Researcher: A proline just before the target's terminal cysteine lies against a cluster of the nanobody's aromatic side chains. The target is a Rap1a immunity protein domain-containing protein from Paraburkholderia, possibly just one domain of it.

Target sequence: MAVFATQIEGLKMRVSKFALALLTACFTLNASAEMTAAQYKLWAHTDNNSVYAAYITGTINALGWANGDLVSKKRPPLFCPPQNLAIGNQNVYPLLDQFFTNHPSISDDFPIGLAILRTLQAAFPC

Starting nanobody: EVQLVESGGGLVQAGGSLRLSCVASGITLGDDPSAWYRQPPGNERDWVATISGKVILYADSVKGRFTVSRDNAKNTLYLQMNSLEPEDTATYYCWDSEYRIWGQGTLVTVSS

A model of the two together, with the target as the first chain:
Amino acid sequence: MAVFATQIEGLKMRVSKFALALLTACFTLNASAEMTAAQYKLWAHTDNNSVYAAYITGTINALGWANGDLVSKKRPPLFCPPQNLAIGNQNVYPLLDQFFTNHPSISDDFPIGLAILRTLQAAFPC
Amino acid sequence: EVQLVESGGGLVQAGGSLRLSCVASGITLGDDPSAWYRQPPGNERDWVATISGKVILYADSVKGRFTVSRDNAKNTLYLQMNSLEPEDTATYYCWDSEYRIWGQGTLVTVSS
Repeated sequence: MAVFATQIEGLKMRVSKFALALLTACFTLNASAEMTAAQYKLWAHTDNNSVYAAYITGTINALGWANGDLVSKKRPPLFCPPQNLAIGNQNVYPLLDQFFTNHPSISDDFPIGLAILRTLQAAFPC
Repeated sequence: EVQLVESGGGLVQAGGSLRLSCVASGITLGDDPSAWYRQPPGNERDWVATISGKVILYADSVKGRFTVSRDNAKNTLYLQMNSLEPEDTATYYCWDSEYRIWGQGTLVTVSS
């Protein structure tokens, strides 16, 4: 009777410790919503990159809406895209790649959203 | 003193060629973006081309006719313009992103 109860309590503690370890592992998995320079350099040009392409496209579109909002309120825009150039991944990818080539000291955890903004500001002045 | 100075503009007949120069002084042109823009008479400024290191982008209207290059030894940005059309008539400006400066412009007039 006492031996079986001790074994059951030991099993409950092992399951609890195992569940706590899984919860701790989940908390230590740093899932960032922000794409980093390292992730971009590693995955942006692979065959299965639709998630990275969608992230880049979404960032460009969001910056475009922010520009439009600033202009509508008579405030300086973030950058000034040419009327005769549609800004999209086809022209942003080469410019962004060159941005990292030109700035090799940029850290691996640098946010790609900021890199895109700086790239667009440098390429398309007001 | 940091400045960009464009030169090489002038009057040319349709189908002709011109080479524009943009000489940087007080800075060294690097691999960060530099660009050519143009402002046709009575119109807004239009983008022509951008160069950043090995990456070169052209406006569709000039692709195949215009060539951008950079000579680091001469600290100069170039625009070779071939097969010129009357619609290319504009004041041409250079831009550099590192110092965020514009040149003063050089006028190109293409007669029919």

How do they meet?

Modeller: Every structure and binding effect here is computed, not measured. Numbering runs sequentially along each chain, without an antibody scheme. That proline, Pro125, touches the binder's Tyr37, Trp95 and Trp102. The binder's CDR2 lies along the target helix bearing Leu95 and Gln98, CDR1 reaches Asn102, and framework Trp47 rests on the target loop around Asn84.

Researcher: What does changing the binder's Asp31 to His do in CDR1?

Modeller: This mutant is predicted to bind more weakly than the starting design, which is the running best. Asp31 hydrogen-bonds through its backbone to the target's Asn102, whereas the mutant has no reliable placement. Histidine has the same backbone, so the side chain may matter indirectly.

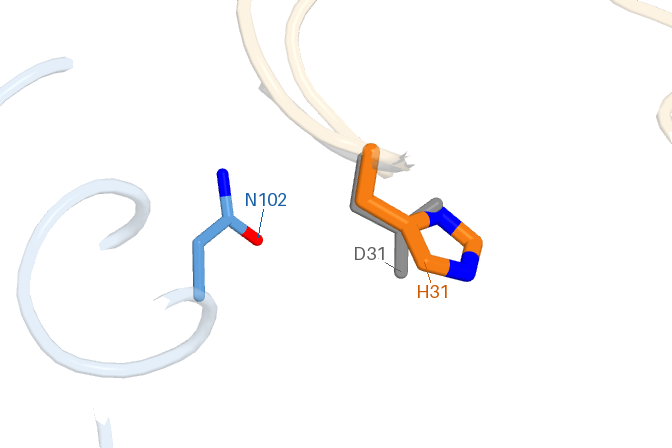
Asp31 to His beside Asn102, with the old side chain gray, the new one orange and target residues blue. Dashes in these pictures mark polar contacts in a single prediction; some don't hold up in repeat predictions, and the text doesn't count them.

Researcher: And Lys54 to Phe, in CDR2?

Modeller: It comes out far behind in the prediction. Lys54 makes a backbone hydrogen bond to the target's Gln98, but with phenylalanine the complex is uncertain. A large, wholly nonpolar ring may suit this polar spot poorly.

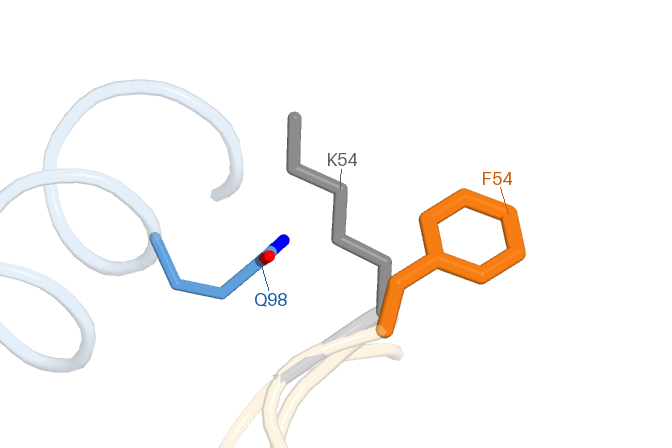
Lys54 to Phe, with the target's Gln98.

Researcher: What about Lys54 to His?

Modeller: Predicted binding is about the same, so Lys54 stays. The backbone bond to Gln98 survives, and the binder's Trp47 picks up the target's Phe124 without evident benefit. A ring seems acceptable here if it is polar.

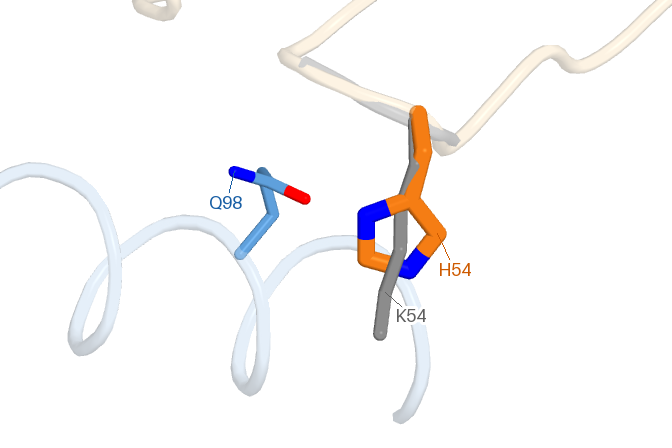
Lys54 to His, with the target's Gln98.

Researcher: Next door, how does Gly53 to Ser fare?

Modeller: The mutant is predicted to bind much more weakly. Gly53 only grazes the target's Gln98, yet serine leaves no dependable binding arrangement. The loop may need glycine's unusual backbone angles, or lack room for a side chain.

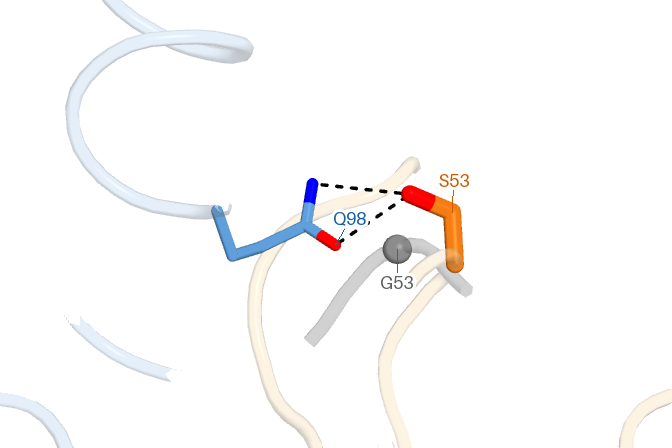
Gly53 to Ser near the target's Gln98.

Researcher: In CDR3, what happens with Trp95 to Val?

Modeller: The prediction puts it far behind. The binder's Trp95 packs against the target's Pro125 and hydrogen-bonds to the backbone of Ala122. The mutant's position is unresolved, plausibly because valine offers neither a broad ring nor a side-chain hydrogen-bond donor.

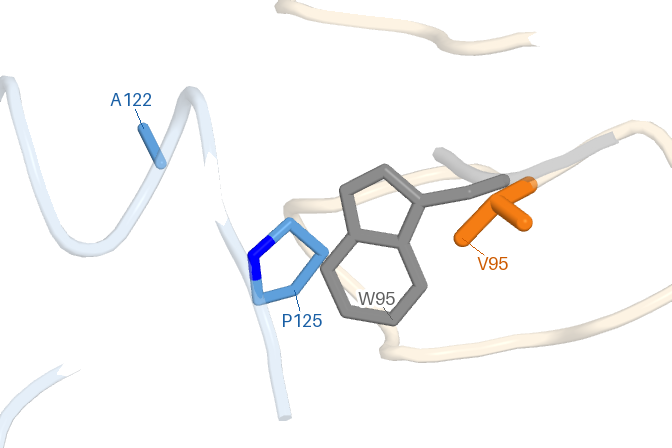
Trp95 to Val, with the target's Ala122 and Pro125.

Researcher: Back in CDR1, Asp32 to Tyr?

Modeller: Weaker binding is predicted. Asp32 hydrogen-bonds to the target's Asn102 and His103, and the tyrosine mutant cannot be placed with confidence. A compact carboxylate probably fits these polar partners better than a long aromatic group.

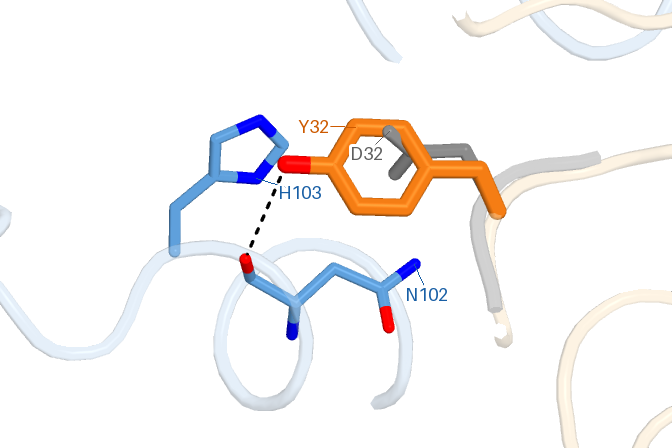
Asp32 to Tyr beside the target's Asn102 and His103.

Researcher: Where does Lys54 to Thr land?

Modeller: Level with the running best in the prediction, and it is not carried forward. Threonine keeps the backbone bond to the target's Gln98. Lysine's length and charge appear dispensable, and both tolerated replacements are polar.

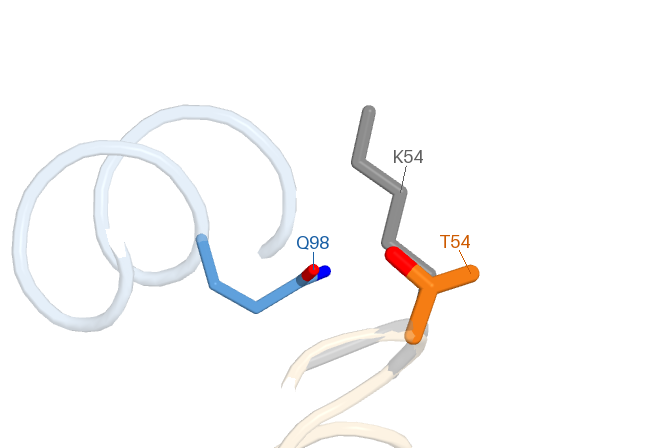
Lys54 to Thr, with the target's Gln98.

Researcher: And Gly53 to Gln?

Modeller: That comes out far behind in the prediction. Glycine's light touch on the target's Gln98 gives way to an uncertain complex. Glutamine could in principle form hydrogen bonds, but presumably meets the same restriction as serine.

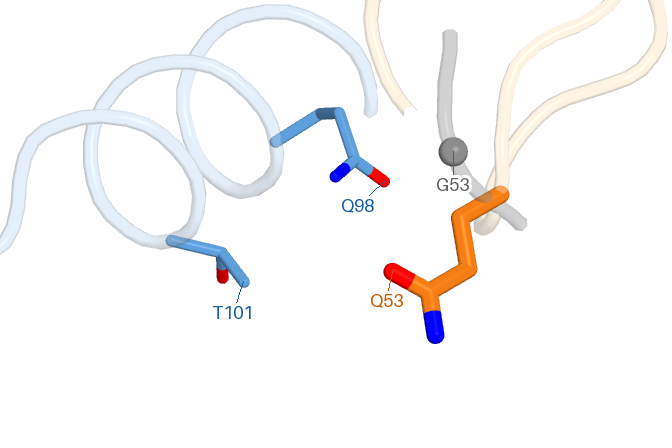
Gly53 to Gln near the target's Gln98 and Thr101.

Researcher: What does Asp32 to His give?

Modeller: A large drop in predicted binding. No trustworthy arrangement replaces aspartate's bonds to the target's Asn102 and His103. Histidine can hydrogen-bond too, but differs in shape and lacks the negative charge, either of which may matter.

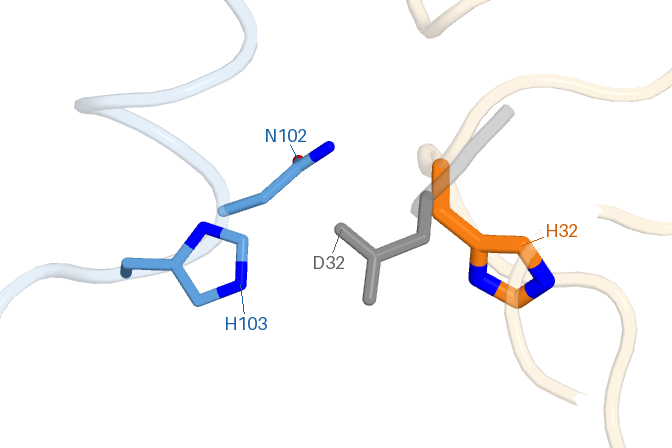
Asp32 to His beside the target's Asn102 and His103.

Researcher: And Asp32 to Ser?

Modeller: This mutant is also predicted to bind far more weakly, with no settled position against the target's Asn102 and His103. Since serine is small, bulk alone cannot explain the losses here. The carboxylate looks like the common factor.

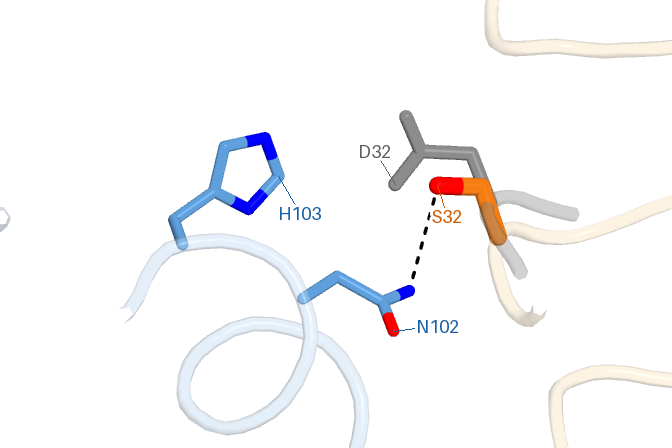
Asp32 to Ser beside the target's Asn102 and His103.

Researcher: In CDR2, how about Ser52 to Thr?

Modeller: It comes out ahead in the prediction and becomes the running best. Ser52 merely brushes the target's Leu95, Gln98 and Asn102, while threonine packs against Gln98 and hydrogen-bonds to Asn102. The added methyl may fill space and orient the hydroxyl. The binder's Trp47 also gains Phe124, though that contact brought no evident benefit in the His54 mutant.

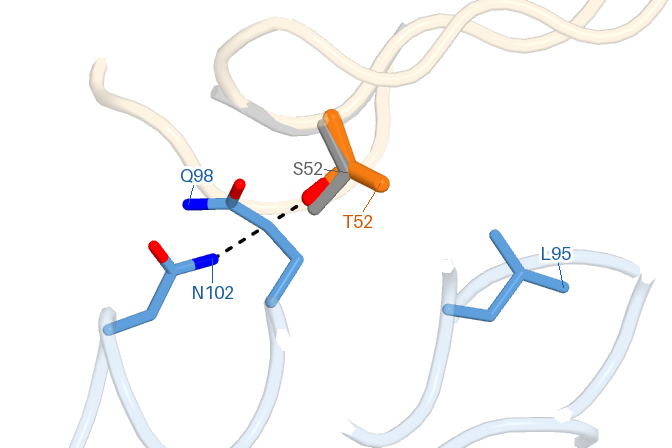
Ser52 to Thr, with the target's Leu95, Gln98 and Asn102.

Researcher: With Thr52 in place, what does Gly53 to Ile do?

Modeller: Predicted binding is much weaker than for the running best. Glycine sits lightly against the target's Gln98, and isoleucine yields no convincing complex. Small, polar and hydrophobic replacements all fall behind, suggesting that having any side chain is the difficulty.

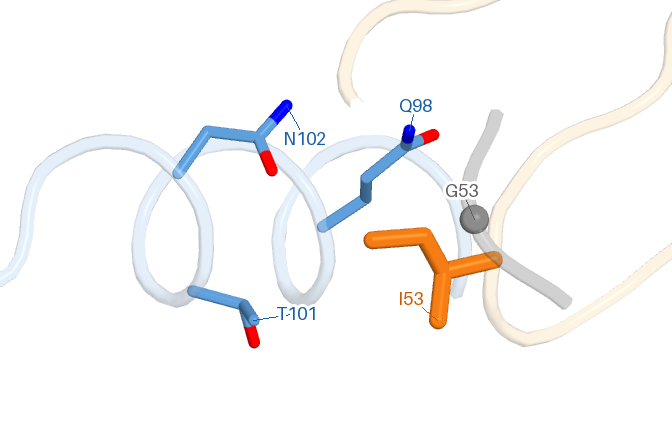
Gly53 to Ile near the target's Gln98, Thr101 and Asn102.

Researcher: And Asp31 to Gly?

Modeller: It falls behind in the prediction. The backbone bond to the target's Asn102 remains, while the binder's Trp47 loses Phe124. These contacts do not clearly explain the result. Aspartate may help shape CDR1, which would fit the histidine outcome too.

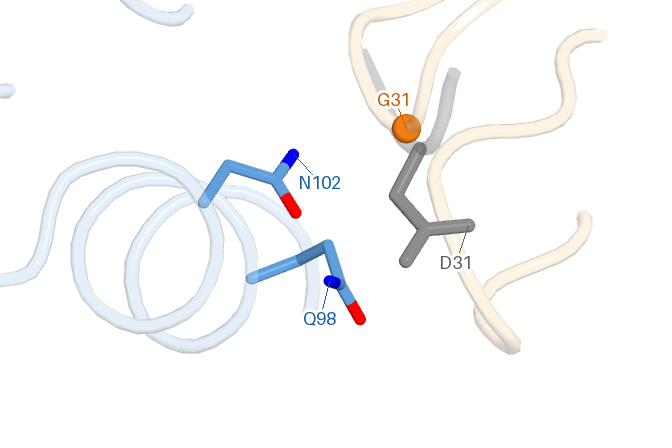
Asp31 to Gly, with the target's Gln98 and Asn102.

Researcher: What about Thr52 to Tyr?

Modeller: This mutant is predicted to bind far more tightly and takes over as the running best. Tyrosine retains threonine's packing on the target's Gln98 and a hydrogen bond to Asn102, and adds Leu95, Ala122 and Ala123. Its ring seems to fill a space between helices that the smaller residues leave open.

Other contacts shift as well. The binder's Asp31 trades its backbone bond to Asn102 for packing, Pro33 reaches the target's Pro125, and Trp47 packs against Asn84. Trp47 lets go of Phe124, and the binder's Ser97 leaves Ala122.

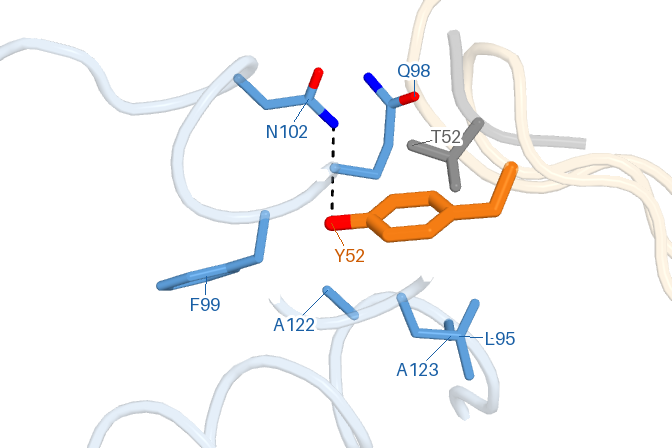
Thr52 to Tyr among the target's Leu95, Gln98, Phe99, Asn102, Ala122 and Ala123.

Researcher: On the Tyr52 design, how does Pro33 to Phe fare?

Modeller: The prediction places it far behind. Pro33, in CDR1, nestles against the target's Ala122, Ala123 and Pro125, but the mutant's placement is unreliable. Phenylalanine may be too large, particularly with Tyr52 touching the same alanines, and it gives up proline's backbone rigidity.

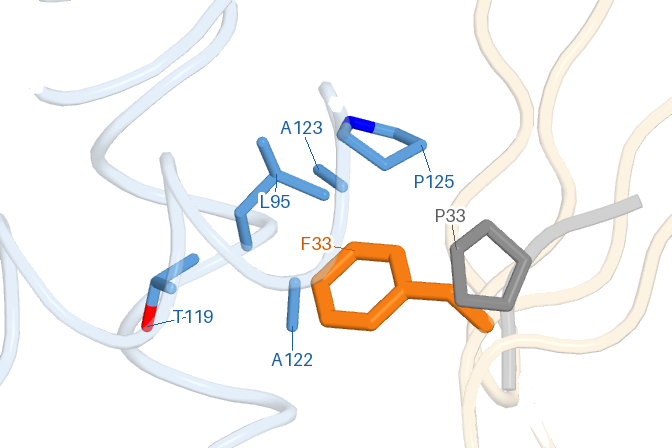
Pro33 to Phe, with the target's Leu95, Thr119, Ala122, Ala123 and Pro125.

Researcher: And Arg100 to Ile, in CDR3?

Modeller: Much weaker binding is predicted. In the running best, Arg100 packs against the target's terminal Cys126 and hydrogen-bonds to its backbone. Isoleucine makes no lasting contact, and the binder's Tyr52 loses its bond to Asn102. Arginine's reach and hydrogen-bond donors probably anchor this edge, steadying the rest.

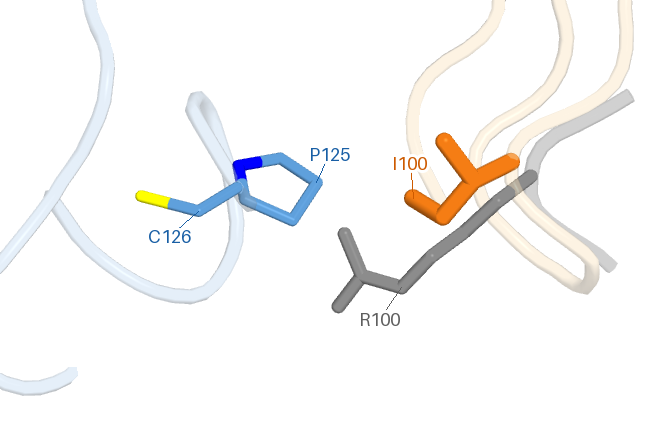
Arg100 to Ile beside the target's Pro125 and Cys126.

Researcher: Which design is best overall?

Modeller: The one whose only difference from the start is Ser52 to Tyr, reached through threonine. It is predicted to bind far more tightly than the starting nanobody, with moderate confidence in the modelled interface.

Final sequence: EVQLVESGGGLVQAGGSLRLSCVASGITLGDDPSAWYRQPPGNERDWVATIYGKVILYADSVKGRFTVSRDNAKNTLYLQMNSLEPEDTATYYCWDSEYRIWGQGTLVTVSS

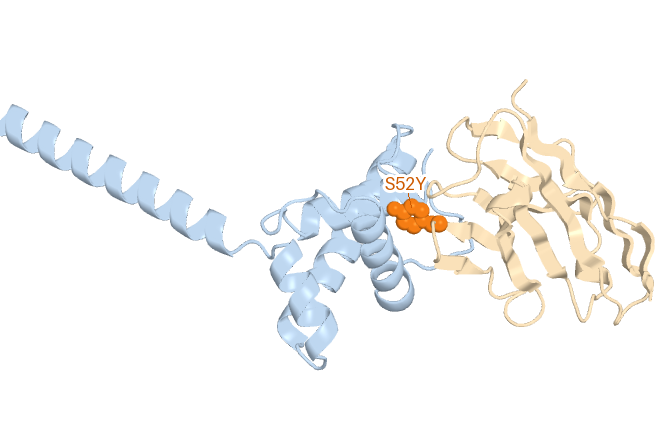
The final complex, with the target pale blue, the binder pale orange and the changed side chain, Tyr52, as orange spheres.

Researcher: So what does this target want from a binder?

Modeller: The predictions favor tyrosine at binder position 52, packing among the target's Leu95, Gln98, Ala122 and Ala123 while hydrogen-bonding to Asn102. Around it they favor glycine at 53, a polar residue at 54, compact Pro33 against the alanines and Pro125, and Arg100 reaching Cys126. The binder's Trp47 covers the target's Pro82, Asn84 and Leu85, and Val55 and Leu57 add hydrophobic packing around Leu95, though none of these three is tested by an edit.

They also favor keeping Asp31, Asp32 and Trp95, with the caveat that these are tested only before Tyr52 arrives, and the latter two are not among the final design's main contacts. The edits to avoid, on these predictions, add a side chain at 53, put a large nonpolar ring at 33 or 54, or remove the CDR1 carboxylates, the ring of Trp95 or the long polar reach of Arg100.